Editing a minibinder against TsaE

The target is the tRNA threonylcarbamoyladenosine biosynthesis protein TsaE from Gammaproteobacteria: MRSRMNWSGLDEAALAGVAQALGRVMGSSGIVYLEGDLGAGKSTFVRALLGARGVGERIKSPTYSLIETYPVAGNSAHHLDLYRIANADELEWLGLPDLLDESTLLLVEWPERAAGALPPPDLRVLLQHAGSRRDLALESCTATAGKWLSDLEMNTPGLPSRSC

The starting design is a minibinder of 77 residues: GYTEEEKELIVLIAKAKEYIVEAEASTEEVIPVYFPDGRAVYMQKKYGIYAPKHALRKTQERLAELRRERLAREKNQ

Modelled complex:
């Protein structure tokens, strides 16, 4: 069963705060899809999440690279930005599905560009513009991510007020 | 004689081998990786070397398969 948490009108600091809190409660592996238009805050969310997992000082400046890999707690985190990928066949051509397994943390921006070539997500992060602010939803797609959202709600008293 | 598909794969194999040599020699941290139509995406060098090697292996496997099938048909003629 899916669960969902919603926020409306988050500024950049509040958005990063939610991402940081999520990073602190997540397990060492899983698949996160980040969905939203260009500039909606996907990369900001990823950096804050990874920063909370101890990657902050090693996160490089924004780049046009398709994949970045970071060490996390004896494992790896892969940040994929598929904006420039046209379809699933291009991902297959690059051999990147070999990197898409449940033993690592995988954070995917623009996952729809490779529909069919990616494993299903544990968690969907949905971002929309709200003027200079952002609306955010976190939607669990697996029991594992459902536990992450439950822990986030119960163990993070300083979260911004949610919307319904 | 080679089929048109076999000829296309032979060309792709030659191009991939040439590019891999260039990619391994590169001093850049991020390098281009090319699709068959010439469009590029950029990747950290280790992935930018992995991707064309992956494509080369799959293309060589496909070519070998096509050659076996063609020779089997020609033997039965």
């Amino acid at each position: 069963m899916r669960s969902r948490m919603n926020w409306s009108g988050l500024d950049e600091a509040a958005l990063a705060g939610v991402a940081q809190a999520l990073g602190r409660v997540m397990g060492s592996s899983g698949i996160v899809y980040l969905e939203g238009d260009l500039g909606a805050g996907k990369s900001t969310f990823v950096r804050a999440l990874l920063g909370a997992r101890g990657v902050g000082e090693r996160i490089k400046s924004p780049t046009y690279s398709l994949i970045e890999t970071y060490p996390v707690a004896g494992n790896s985190a892969h940040h994929l930005d598929l904006y420039r990928i046209a379809n699933a066949d291009e991902l297959e051509w690059l051999g990147l599905p070999d990197l898409l397994d449940e033993s690592t943390l995988l954070l995917v921006e623009w996952p729809e560009r490779a529909a069919g070539a990616l494993p299903p997500p544990d968690l969907r992060v949905l971002l929309q513009h709200a003027g200079s602010r952002r609306d955010l939803a976190l939607e669990s797609c697996t029991a594992t991510a459902g536990k992450w959202l439950s822990d986030l709600e119960m163990n993070t008293p300083g979260l911004p007020s949610r919307s319904c | 004689g080679y089929t048109e598909e076999e000829k296309e794969l032979i060309v792709l194999i030659a191009k991939a081998k040439e590019y891999i040599v260039e990619a391994e020699a590169s001093t850049e941290e991020v390098i281009p990786v090319y699709f068959p139509d010439g469009r590029a995406v950029y990747m950290q060098k280790k992935y930018g070397i992995y991707a064309p090697k992956h494509a080369l292996r799959k293309t060589q496997e496909r070519l070998a398969e096509l050659r076996r099938e063609r020779l089997a048909r020609e033997k039965n003629q």

The site on TsaE combines an exposed stretch of backbone, from Y64 to T69, with a mostly helical patch, from E90 to L99, where W93, L94 and L96 lie among acidic side chains. The binder meets it with a pair of strands and its second helix. All structures here are computed, so every effect on binding is a prediction rather than a measurement. Each mutant is built on the best design so far and compared with it.

The first mutant combines Y42L, H54R and A55E. On the binder's second strand, Y42 pairs its backbone with that of target L66. On the second helix, H54 hydrogen bonds to the backbone of target E92 and rests against L94 and G95, while A55 touches target W93. The modelled interaction gets much weaker, and no reliable placement of the binder emerges. A charge beside the tryptophan or a longer side chain at 54 could be responsible, but the edits cannot be separated.

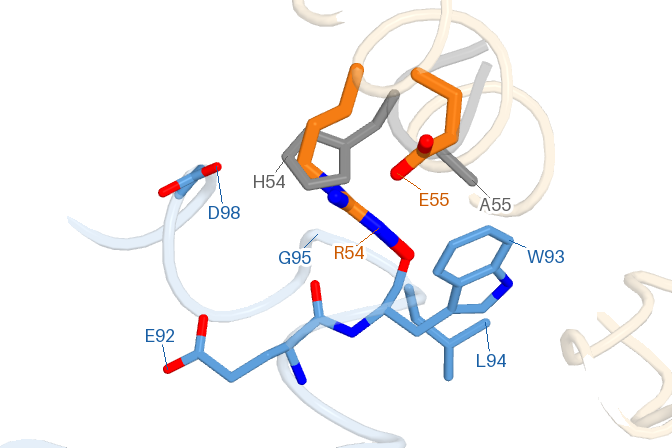
H54R and A55E near target E92, W93, L94 and G95, with old side chains in gray, new ones in orange and target residues in blue. These views use one predicted model apiece and draw its polar contacts as dashes; the discussion ignores those that don't recur across predictions.

Next come E29S, V41M and Y42F. Binder E29, in a loop, forms a salt bridge with target K60, V41 on the second strand touches target L94, and Y42 makes the backbone pairing. This set is predicted to impair binding severely, and the position of the binder becomes uncertain. Phenylalanine can make the same backbone bonds as tyrosine, so crowding by methionine or the missing salt bridge may matter, though neither is isolated.

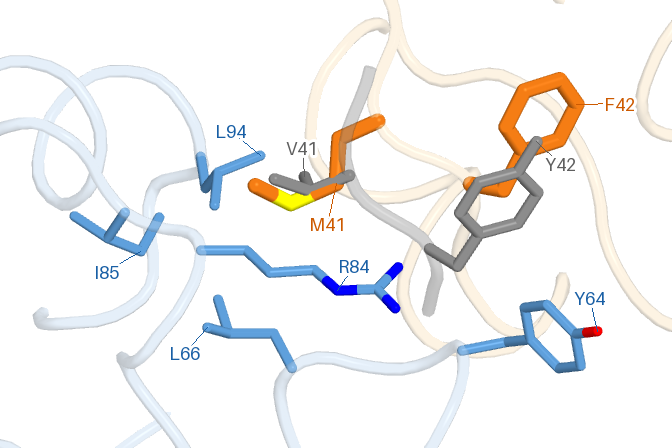
V41M and Y42F near target Y64, L66, R84, I85 and L94.

E8K, on the binder's first helix, is tried with P52Y and R67I on the second. None of the old residues has a lasting contact with TsaE. The modelled interaction gets stronger, and this becomes the best design so far. The new side chains also stay clear of the target, while binder E29 loses its salt bridge and binder D37 comes near the like charge of target E90. These contacts do not explain the gain. Replacing a helical proline might steady the fold, but no single edit can be credited.

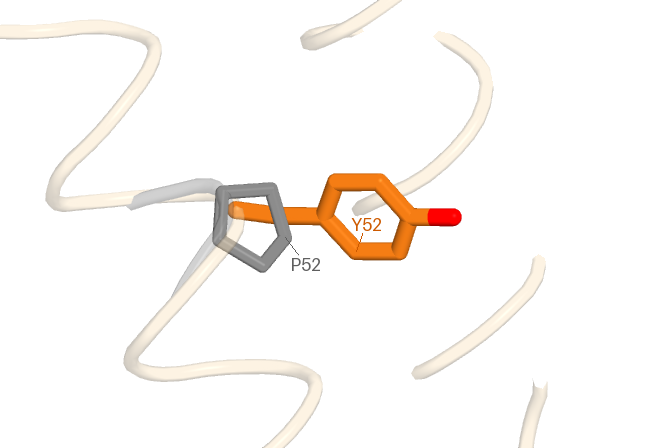
P52Y, with no target residue close enough to be drawn.

With those edits in place, A16L enlarges a first-helix alanine that has no persistent contact with the target. It is predicted to improve binding and is carried forward too. The leucine reaches target W93, as does binder L12 one turn away, and the backbone of binder Y34 gains a hydrogen bond to the same tryptophan. Binder V41 also takes over from M43 in touching target L66. The likely benefit is a fuller hydrophobic enclosure of the broad indole ring, which alanine is too short to provide.

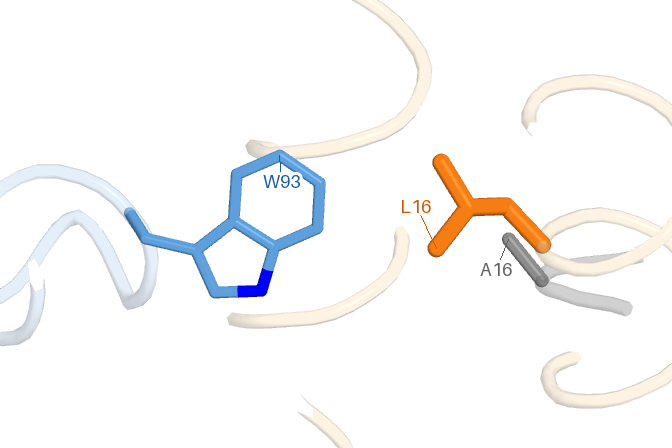
A16L beside target W93.

P36G, R39L and A51E follow. The binder's loop proline lies against target W93, R39 on the second strand bonds to the backbone of target R84 and pairs with E90, and A51 on the second helix touches target L94. The modelled interaction becomes far weaker, with no dependable complex to inspect. Each edit is a plausible cause: glycine loosens the loop, leucine cannot make arginine's polar bonds, and glutamate brings charge to a hydrophobic contact.

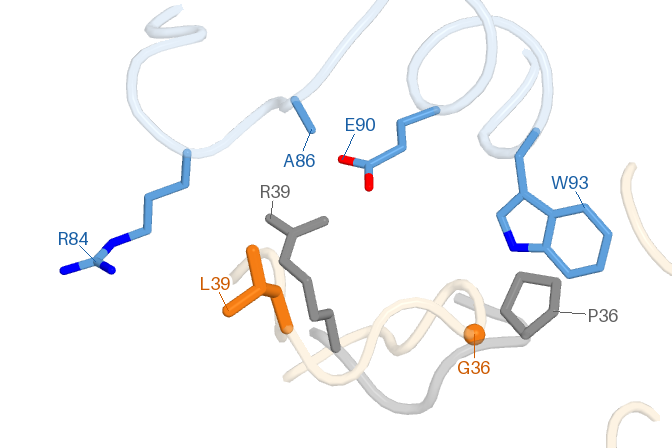
R39L and P36G laid onto the earlier design's pose, near target R84, A86, E90 and W93.

Another mutant carries L16D, M43K and Y50N. Binder L16 covers target W93, and M43 on the second strand lies against target L94 and L96. Y50, on the second helix, hydrogen bonds to the backbone of target G95 and touches both G95 and L99. Together the edits are predicted to impair binding greatly, and the binder finds no convincing position. Putting charged or small polar groups at all these positions probably costs much of the hydrophobic contact.

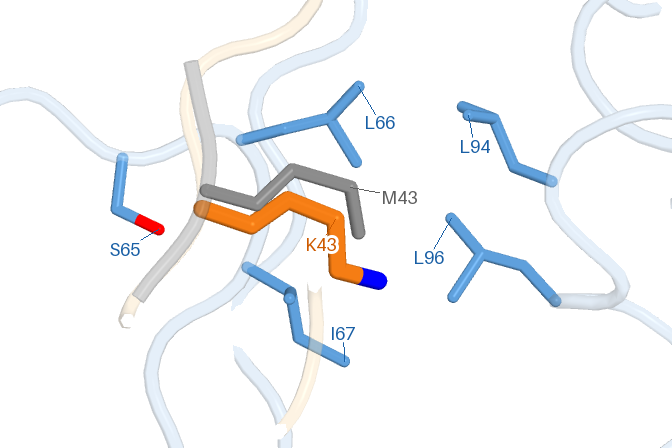
M43K laid onto the earlier design's pose, near target S65, L66, I67, L94 and L96.

M43F alone replaces the methionine against target L94 and L96 with an aromatic ring. The modelled interaction gets much weaker. The phenylalanine keeps both leucines and adds target L66 and I67, yet binder Y34 loses its bond to target W93. A rigid ring may push the surrounding interface out of register where a flexible methionine adapts. Touching more residues does not guarantee a better fit.

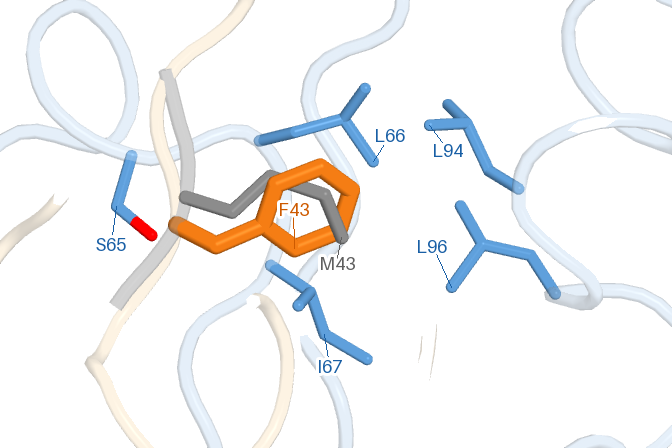
M43F among target S65, L66, I67, L94 and L96.

V33M, M43W and Q44R are tested together. V33, on the binder's first strand, touches target L94, and M43 sits against the same leucine and L96. Q44 hydrogen bonds to target S65 through backbone and also bonds to and leans on E68. The predicted effect is a large impairment of binding. M33 reaches target W93, W43 spreads to target L66, I67 and L99, and R44 forms a salt bridge with target E68. However, the bonds to target S65, W93 and G95, from binder positions 44, 34 and 50, all disappear. As with phenylalanine, extra bulk may be displacing neighbors.

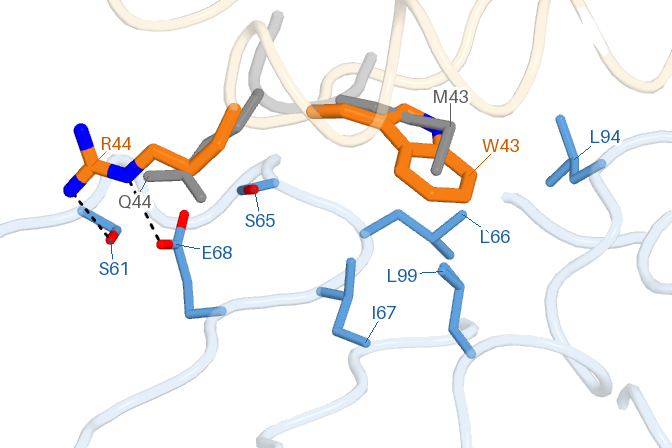
M43W and Q44R near target S65, L66, I67, E68, L94 and L99.

The next combination is V30L, M43S and Y47L. Binder V30, on the first strand, only grazes target Y64 and S65, and M43 meets the target's leucines. Y47, on the second helix, lies across target I67, T69 and L99 and hydrogen bonds to T69. Here the modelled interaction weakens sharply. L30 just brushes target S65, S43 no longer reaches the leucine pair, and L47 retains only target I67. Binder V41 also leaves target L94, and Q44 loses its bond to S65. The smaller side chains at 43 and 47 probably leave this region underfilled.

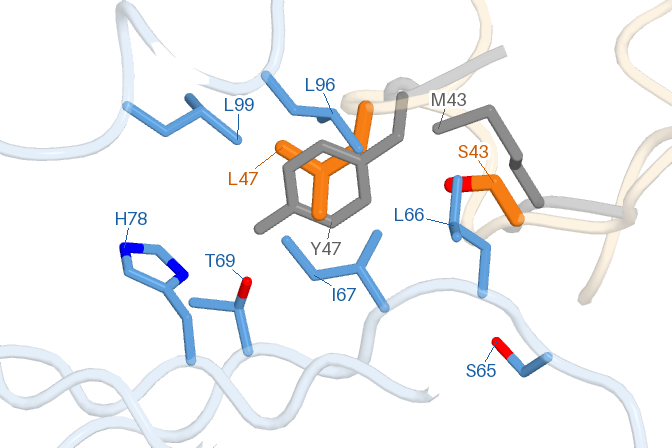
Y47L and M43S near target S65, L66, I67, T69, L96 and L99.

Y34M, R39Y and H54F each change a binder residue that makes a hydrogen bond: Y34, on the first strand, to target W93, R39 to target R84 and H54 to target E92. The mutant is predicted to impair binding heavily and yields no trustworthy arrangement of the complex. Y34 bonds through its backbone, which methionine retains. Losing the arginine's salt bridge to target E90 or the histidine's polar ring is an easier explanation, though unproven.

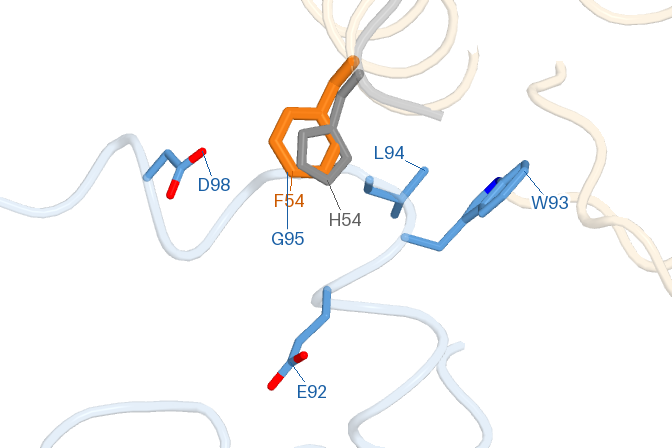
H54F near target E92, W93, L94, G95 and D98.

H54I changes only the histidine that bonds to target E92 and rests on L94 and G95. The modelled interaction is much weaker for it. Isoleucine makes just a glancing contact with target G95, and binder Y50 loses its hydrogen bond there as well. This spot seems to suit a compact, flat side chain able to bond to exposed backbone. That would also fit the mutants containing the longer arginine or the nonpolar phenylalanine.

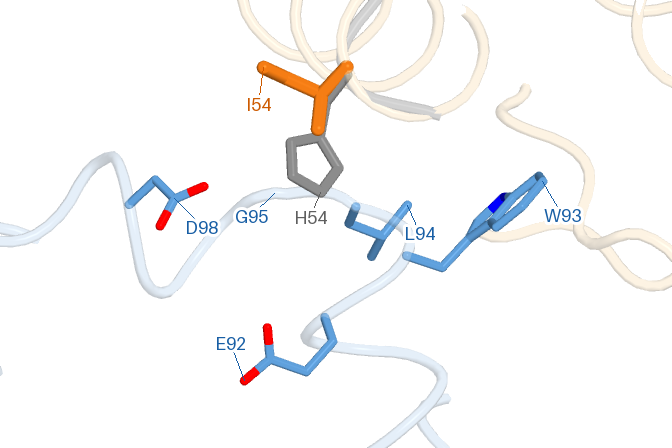
H54I near target E92, W93, L94, G95 and D98.

F35D, Y47L and Y50F then alter a set of binder aromatics. F35, on the first strand, lies against target E90, W93 and L94, while the tyrosines bond to target T69 and G95 and share L99. A large loss of binding is predicted, and the binder has no well-defined placement. Aspartate would put negative charge among hydrophobic groups and beside a glutamate, and both tyrosine hydroxyls are gone, so several causes are possible.

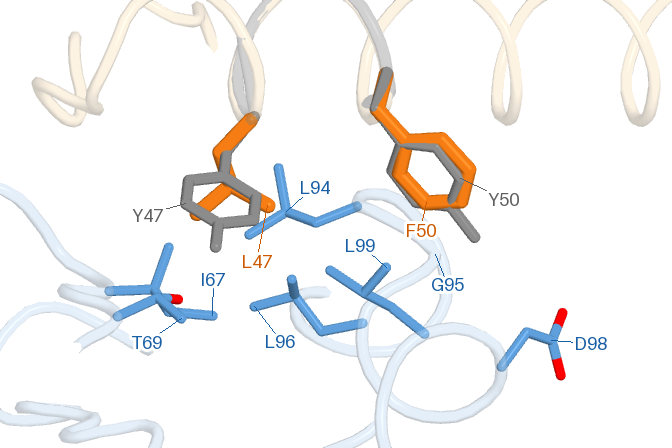
Y47L and Y50F laid onto the earlier design's pose, near target I67, T69, G95, L96 and L99.

In F35L, the ring against target E90, W93 and L94 gives way to leucine. The modelled interaction gets weaker. Leucine touches the same residues and binder M43 regains target L66, but binder V33, Y34 and V41 lose their links to target L94, W93 and L66, respectively. The broad phenyl ring probably fills this space in a way that keeps its neighbors seated.

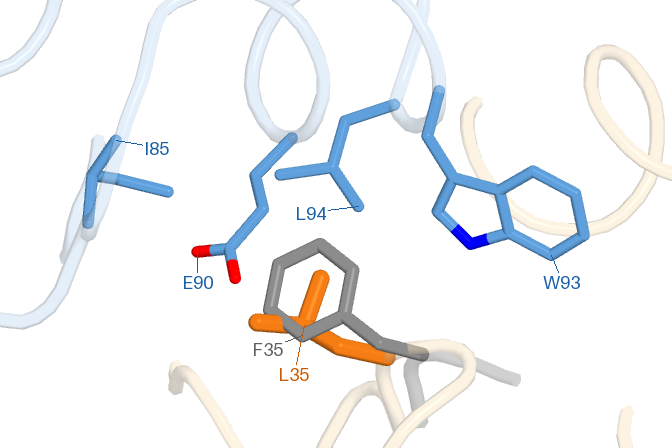
F35L near target I85, E90, W93 and L94.

V33L adds one carbon to the first-strand valine touching target L94, and is predicted to impair binding. The leucine keeps that contact, but the strands appear to shift. Binder F35 reaches target I85, and A40 and Y42 gain backbone bonds to target R84 and Y64. Meanwhile binder Y34 and Q44 lose their bonds to target W93 and S65, and V41 leaves L94. Valine, which suits a strand well, seems to be the size this space accommodates.

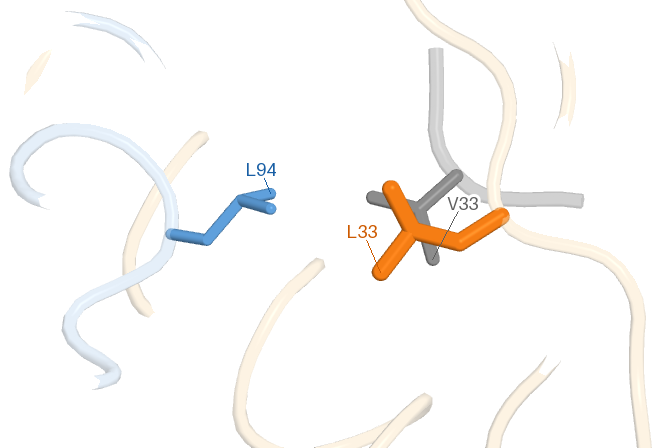
V33L beside target L94.

M43S by itself shortens the side chain lying against target L94 and L96. The modelled interaction weakens, though less drastically than with phenylalanine. Serine only skims target S65, L66 and I67, and binder V41 loses target L66, suggesting an unfilled hydrophobic space. The larger loss when V30L and Y47L accompany this edit implies that at least one of them adds to the cost.

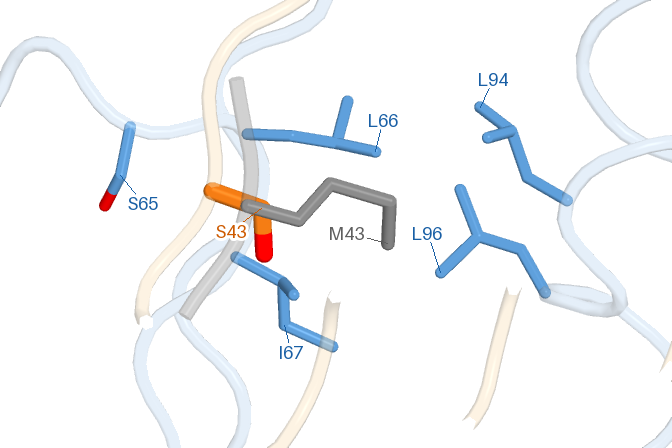
M43S among target S65, L66, I67, L94 and L96.

V30N, V33L and P36Q change binder residues that respectively brush target Y64 and S65, touch L94 and lie against W93. They are predicted to impair binding far more seriously than V33L alone. N30 grazes target S65 and E68, L33 scarcely reaches L94, and Q36 has no lasting target contact. The strands again rearrange, losing the bonds from binder Y34 and Q44 to target W93 and S65. Removing the proline from beside the tryptophan may compound the shift, although V30N could contribute.

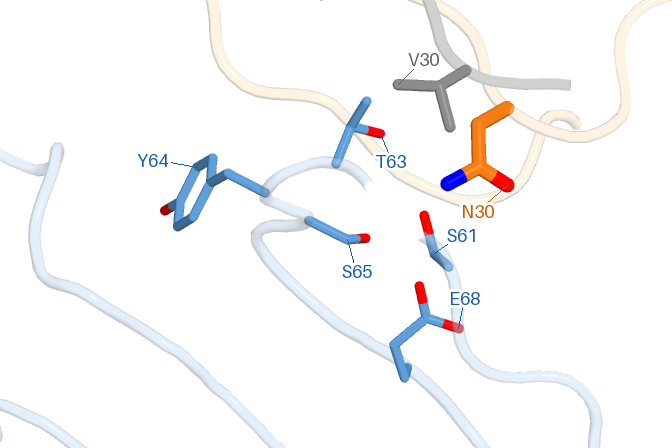
V30N near target S61, T63, Y64, S65 and E68.

The best design overall carries E8K, A16L, P52Y and R67I. Its modelled interaction is much stronger than that of the starting design, and its interface is predicted with confidence.

Its sequence is: GYTEEEKKLIVLIAKLKEYIVEAEASTEEVIPVYFPDGRAVYMQKKYGIYAYKHALRKTQERLAELIRERLAREKNQ

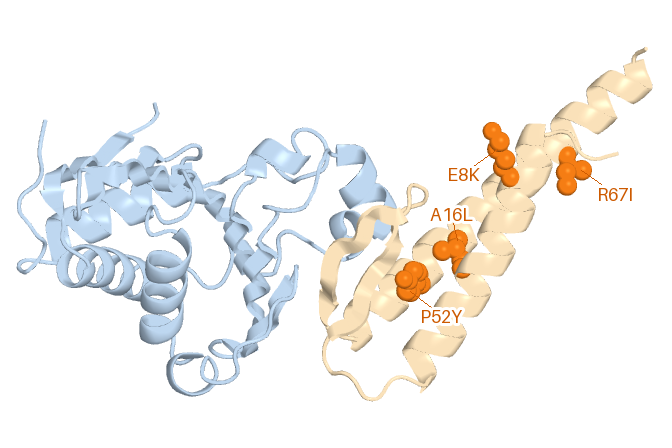
The final complex, with the target in pale blue, the binder in pale orange and side chains that differ from the start as orange spheres.

The predictions favor a binder that closely encloses target W93 and L94 with hydrophobic side chains. L12, L16, F35, P36 and A55 surround the tryptophan, and V33, F35, V41, M43 and A51 meet the leucine. Single edits support leucine over alanine at 16, a small branched residue at 33, an aromatic ring at 35, a flexible hydrophobic chain at 43 and a hydrogen-bonding histidine at 54.

Around that core, the preferred design pairs the backbone of binder Y42 with target L66 and bonds the backbone of Y34 to target W93. It also keeps R39 against target R84 and E90, Q44 against S65 and E68, Y47 against T69 and Y50 against G95, although these side chains are tested only in combinations. The models argue against extra bulk at 33 or 43, smaller residues at 35 or 43, a nonpolar residue at 54 and, less directly, charges in the hydrophobic core.